# Shaping a minibinder against a putative S23 ribosomal protein

The target is a putative S23 ribosomal protein from Nitrospiraceae, or possibly one domain of it, and the binder is an 89-residue helical miniprotein.

Target sequence: MAKEYATTVYAATAKFPRHEDYGLKSQMNRAANSIGLNIAEGSAQKSNKVFDYHLEIALGSTYEVVAGAFLAKDRVYITEPEHNKICTSIASGLPRVSMHSEILC

Starting binder: SKKKLFKVLEKFMNSKNGKYRVLGFYLRHAVRRELREQVENGGKSEEEIFEEAIEAIEEGDVDKLEEVLKGASRFLLEASIELFRKDLQ

This is the structural model for those sequences.
Amino acid sequence: MAKEYATTVYAATAKFPRHEDYGLKSQMNRAANSIGLNIAEGSAQKSNKVFDYHLEIALGSTYEVVAGAFLAKDRVYITEPEHNKICTSIASGLPRVSMHSEILC
Amino acid sequence: SKKKLFKVLEKFMNSKNGKYRVLGFYLRHAVRRELREQVENGGKSEEEIFEEAIEAIEEGDVDKLEEVLKGASRFLLEASIELFRKDLQ
């Protein structure tokens, strides 16, 4: 699920202009990977405190991807349907993360 | 001050505009992360973090805001400054 979400984000950012390679493209791709990695890392932990720490990071990365998609739409790098796909793709993951994505989109 | 920033954050987080909402949630997340780091390391007080963040936003100084909110996305801080300056003035 998290791997599939990152694939969706990478597919969208692949079309960004080259001047974004180390800008918005890089930021969105890194944040998308961070969501899945931190959910996986948190889920492997036995401590509720460590689990919550990783979920907080995943949530912040979720905000980063969603905000990046709005900026990309403003810059006309992606269409409205592509923006919606990025936002709704998170909905297939953890319910807590999915609920925030739906509120933000 | 703390009350001024919090009022603007709450306004954005409750906006019907999705970009405003996510930028509000992101900035609050970044502030909360920095507060947690400073408590752990015995650094800046909550008041200092809020004052420095507000000052950076009012000045339009993304470098200063990035320094206050370590690890935050520069592109998102730039967007936040643009939106929040209208409401802080």

The site is largely helical, with a hydrophobic patch formed by target Tyr63, Val66, Ala67, Phe70 and Leu104. Binder helix 2 lies across it, while helix 5 and the preceding loop reach target Gln27. All structures and outcomes here are computed predictions, and real binding may differ. Each round mutates the parent sequence, meaning the best binder so far.

## Helix 2 and the helix 5 flank

Round 1 makes F25M, where binder Phe25 rests against target Tyr63 and Leu104. The predicted effect is neutral, so the parent sequence stands. Met25 keeps target Tyr63 and trades Leu104 for Ile103, suggesting that a flexible hydrophobic chain can replace the ring.

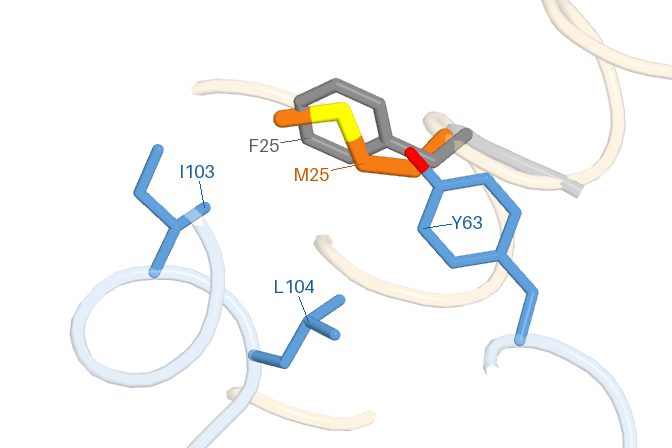
F25M, with the old side chain gray, the new one orange, and target Tyr63, Ile103 and Leu104 blue. Throughout, dashed lines are the polar contacts of just the one model drawn; only those that persist from model to model count as bonds in the text.

Round 2 tries K19A/F25W/F75Y. Besides Phe25, this replaces Lys19, which touches target Phe70 and pairs with Asp74, and Phe75, which meets target Gly23, Leu24 and Gln27. The modelled interface deteriorates. Trp25 adds target His100 and Ile103, and Tyr75 reaches target Leu71, but Ala19 loses the salt bridge, which may outweigh these gains.

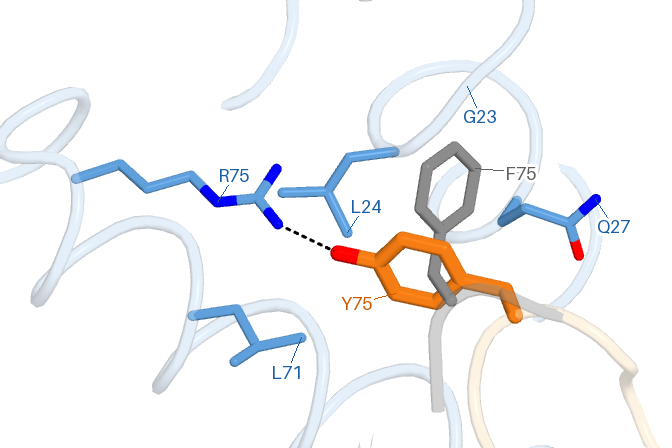
F75Y beside target Leu24, Gln27 and Leu71.

Round 3, K19R/Y26F/F75Y, revisits Lys19 and Phe75 and alters Tyr26, a neighbour of target Tyr63. It is inferior by the score. Arg19 preserves the salt bridge and Tyr75 again reaches target Leu71, but Phe26 only grazes Tyr63, a possible cause.

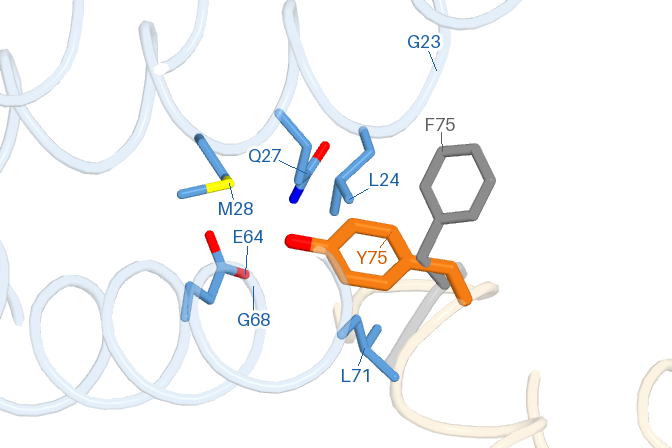
F75Y amid target Leu24, Gln27, Glu64 and Leu71.

Round 4 introduces H29Y/R74P/F75Y/A79E. His29 lies against target Gly60 and Tyr63, Arg74 has no lasting partner, Phe75 sits by target Gln27, and Ala79 brushes target Leu71. The combination is expected to enhance affinity and becomes the parent sequence. Tyr29 extends to target Ile57, Arg36 gains target Tyr53, and Glu79 and Leu76 meet target Leu71. Broader packing may offset placing Glu79 near the target's like-charged Asp74, though no mutation can be credited alone.

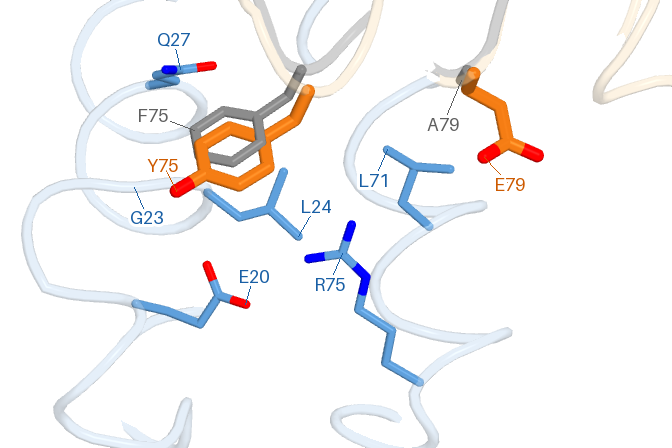
F75Y/A79E near target Gly23, Gln27 and Leu71.

Round 5 makes G18M/R21I/Y29N. Gly18 skims target Phe70 and Leu104, Arg21 hydrogen-bonds to the backbone of target Ile103, and Tyr29 covers target Ile57, Gly60 and Tyr63. The predicted effect is strongly negative. No reliable binding arrangement emerges, perhaps through crowding at position 18 or loss of the hydrogen bond and ring.

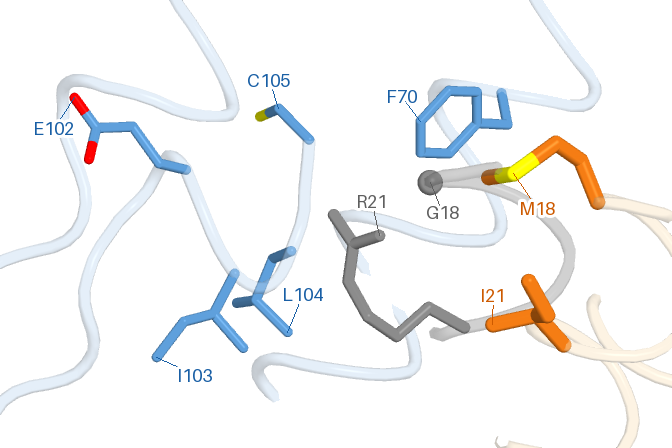
G18M/R21I overlaid on the parent's pose, near target Phe70, Ile103 and Leu104.

## The central patch and the scaffold behind it

Round 6 tests F6Y/V22A/Y75A. Phe6 has no stable target contact, Val22 presses on target Tyr63, Val66, Ala67 and Phe70, and Tyr75 meets target Gly23 and Gln27. The modelled interface improves, and all three mutations carry forward. Ala22 retains target Val66 and Ala67, the Ala75 backbone hydrogen-bonds to target Gln27, and Phe25 gains target Leu104. Smaller side chains may let the helices settle more snugly.

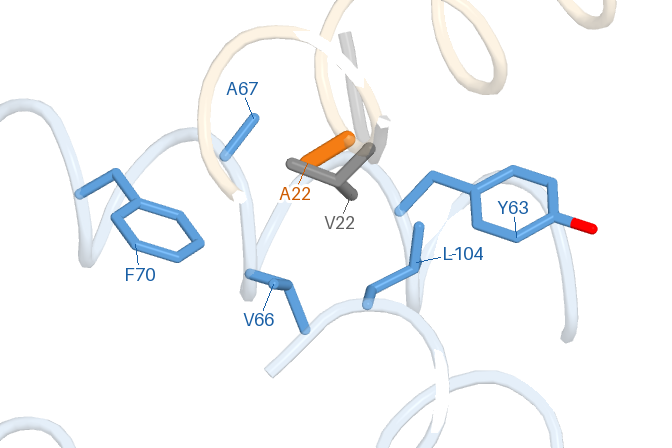
V22A facing target Val66, Ala67 and Phe70.

Round 7, E58I, changes a helix 3 glutamate lying away from the target. The variant is superior by the score and becomes the parent sequence. Ile58 makes no target contact either. Binder Glu79 is no longer close to target Asp74, and Leu23 eases off target Ala67, but the contacts offer no direct explanation.

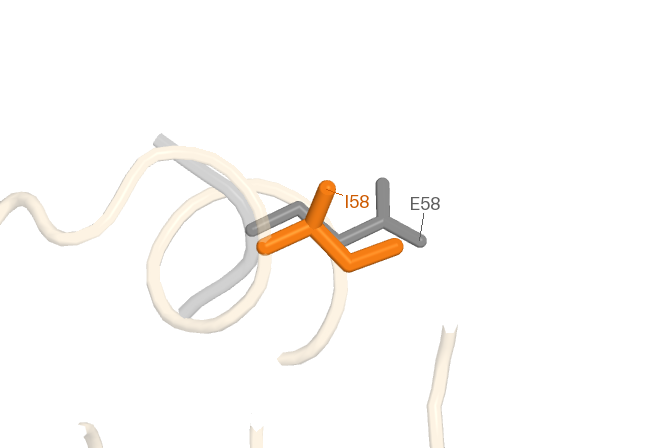
E58I, with no target residue close enough to draw.

Round 8 applies F12Y/M13K/F25G, altering two helix 1 residues without regular target contacts, plus Phe25 on target Tyr63 and Leu104. It is expected to reduce affinity. Gly25 scarcely reaches target Tyr63, and binder Tyr26 and Tyr29 lose it too, so Phe25 plausibly supports an aromatic cluster.

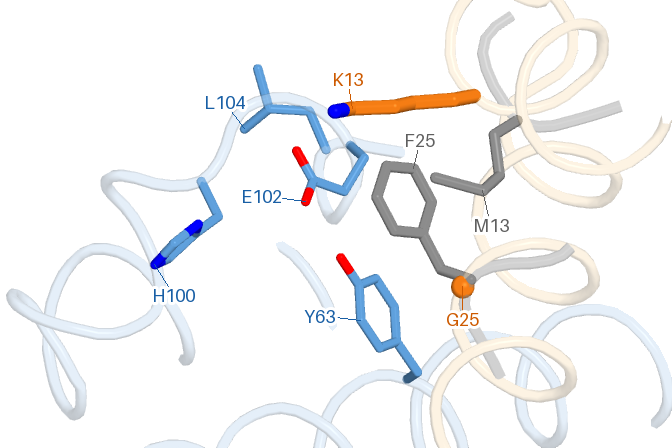
M13K/F25G near target Tyr63, Glu102 and Leu104.

Round 9 makes R21L/A22E/F25L/R36P. Arg21 bonds to the target backbone at Ile103 and Leu104, Ala22 and Phe25 cover the central patch, and Arg36 engages target Tyr53 and Glu56. The modelled interface deteriorates sharply, leaving the binder's placement uncertain. A buried charge at 22 and a helix-breaking proline at 36 are both likely liabilities.

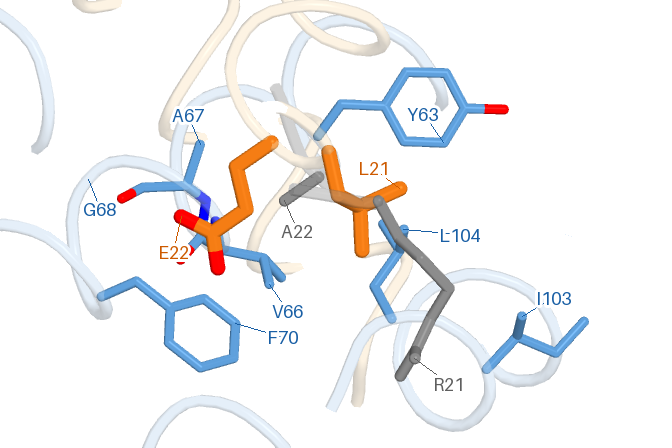
R21L/A22E overlaid on the parent's pose, by target Val66, Ala67 and Leu104.

## The loop and the face of helix 2

Round 10, S73V, replaces a loop serine that touches target Gln27 and Glu64 and hydrogen-bonds to the former. The predicted effect is negative. Val73 still touches both but has no hydroxyl, so the missing bond probably matters.

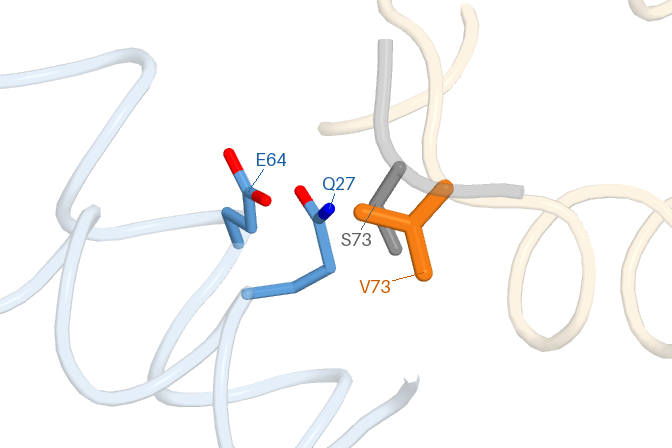
S73V beside target Gln27 and Glu64.

Round 11 tries L23I, where Leu23 lightly brushes target Ala67. Predicted affinity is essentially unchanged, and the parent sequence stays. Ile23 is equally peripheral, which may explain the tolerance, although Ala22 picks up target Phe70.

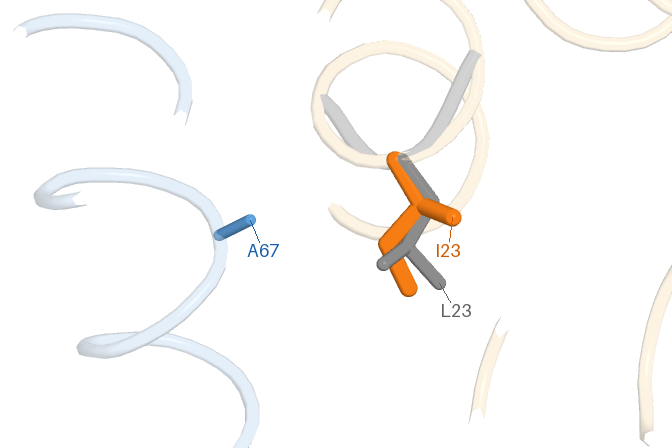
L23I next to target Ala67.

Round 12 combines R21F/F25Y/Y29F/S73T. Arg21 and Ser73 hydrogen-bond to the target, while Phe25 and Tyr29 share target Tyr63. The variant is far inferior by the score and yields no dependable complex. Phenylalanine cannot reproduce the bonds of Arg21, but the other mutations may also contribute.

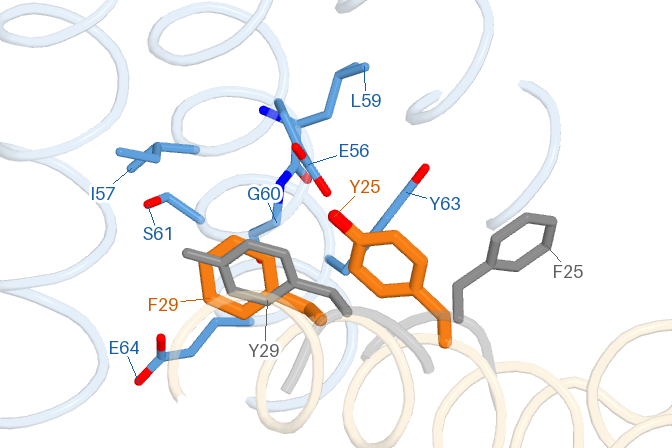
F25Y/Y29F overlaid on the parent's pose, near target Glu56, Gly60 and Tyr63.

Round 13 makes A22S, at the alanine facing target Val66 and Ala67. The score is about level, and alanine stays. Ser22 keeps both partners and adds target Leu104, suggesting that a small side chain fits even when polar.

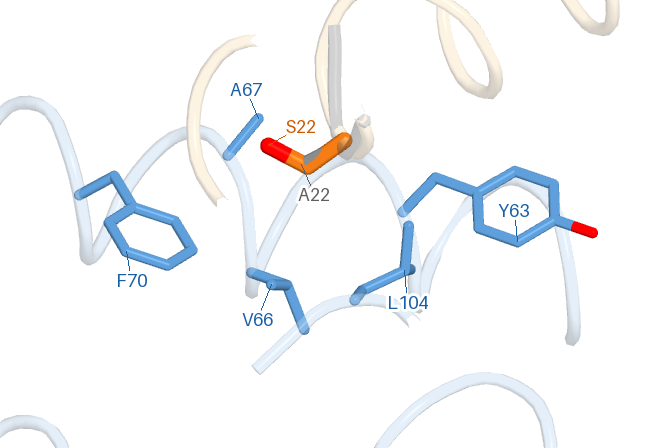
A22S among target Val66, Ala67 and Leu104.

Round 14, K2R/M13K/F25G, changes Lys2 and Met13, both outside the interface, and takes Phe25 off target Tyr63 and Leu104. Affinity is expected to fall. Gly25 hardly meets target Tyr63, and Tyr29 again loses it. The missing ring is the likelier cause, although M13K accompanies it both times.

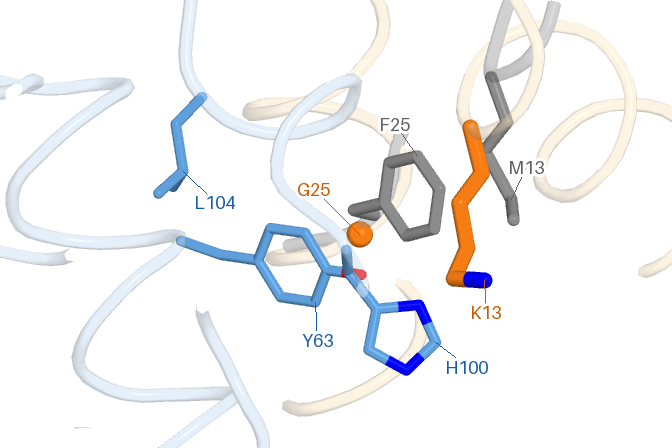
M13K/F25G beside target Tyr63, His100 and Leu104.

## Around target Phe70 and the target's C-terminus

Round 15 tests A22F/F25H/E79A, changing Ala22 and Phe25 on the central patch and Glu79 on target Leu71. The predicted effect is strongly negative. Phe22 adds target Tyr63 and Phe70, but the binder shifts and Arg21 loses its bonds to the target backbone. Bulk at 22 may push the helix out of position.

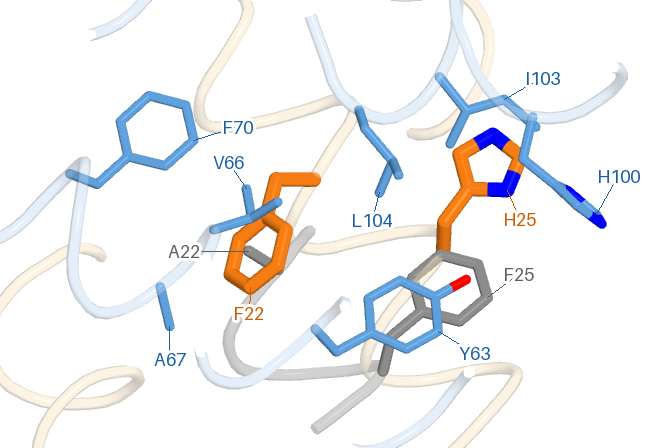
A22F/F25H against target Tyr63, Phe70 and Ile103.

Round 16 makes K19E/A22Y/Y26R. Lys19 pairs with target Asp74, Ala22 faces target Val66 and Ala67, and Tyr26 meets target Tyr63 and Glu64. The set is expected to reduce affinity greatly. No trustworthy arrangement is found, possibly because Glu19 repels target Asp74 and Tyr22 crowds the patch.

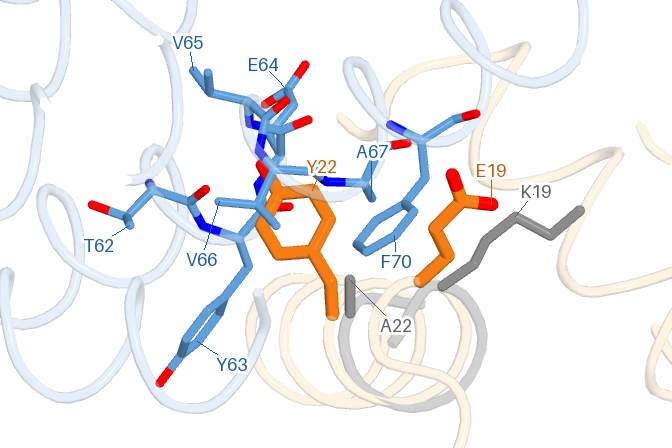
K19E/A22Y overlaid on the parent's pose, near target Val66, Ala67 and Phe70.

Round 17, R21Q, replaces the arginine bonded to the backbone of target Ile103 and Leu104. The predicted effect is neutral, and arginine is retained. Gln21 touches both and still bonds to Leu104, so hydrogen bonding may matter more here than charge.

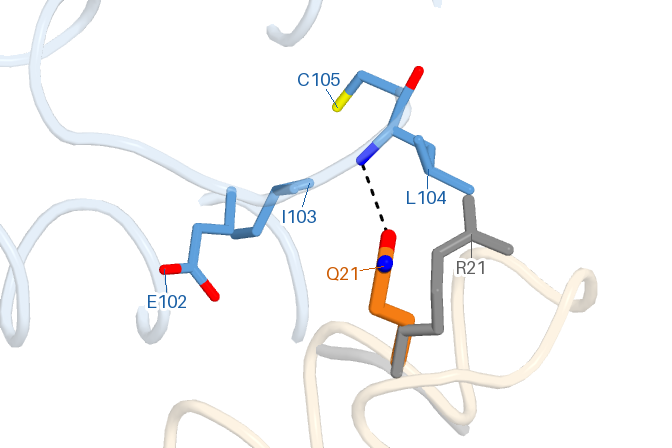
R21Q alongside target Ile103 and Leu104.

## The interface as a whole

The best design comes from round 7 and is far superior to the start by the score. It carries F6Y/V22A/H29Y/E58I/R74P/F75A/A79E, and its interface is predicted with confidence.

Final binder: SKKKLYKVLEKFMNSKNGKYRALGFYLRYAVRRELREQVENGGKSEEEIFEEAIEAIIEGDVDKLEEVLKGASPALLEESIELFRKDLQ

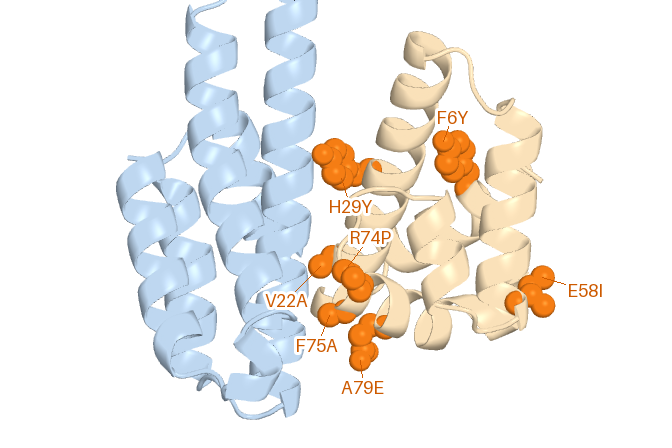
The final complex, with the target pale blue, the binder pale orange and mutated side chains as orange spheres.

The predictions favor a helix 2 that sets a small residue at 22 against target Val66 and Ala67 and surrounds target Tyr63 with large side chains: phenylalanine or methionine at 25, and tyrosines at 26 and 29. Around this core they favor hydrogen-bond donors at 21, for the target's C-terminal backbone, and at 73, for target Gln27. In the best model, Lys19 complements target Asp74, Arg32 and Arg36 complement target Glu56, and Leu76 and Glu79 cover target Leu71.

The predictions disfavor valine at 73. Judging only from combined mutations, they also disfavor bulky or charged residues at 22, glycine at 25, hydrophobic residues at 21, loss of positive charge at 19, and proline at 36.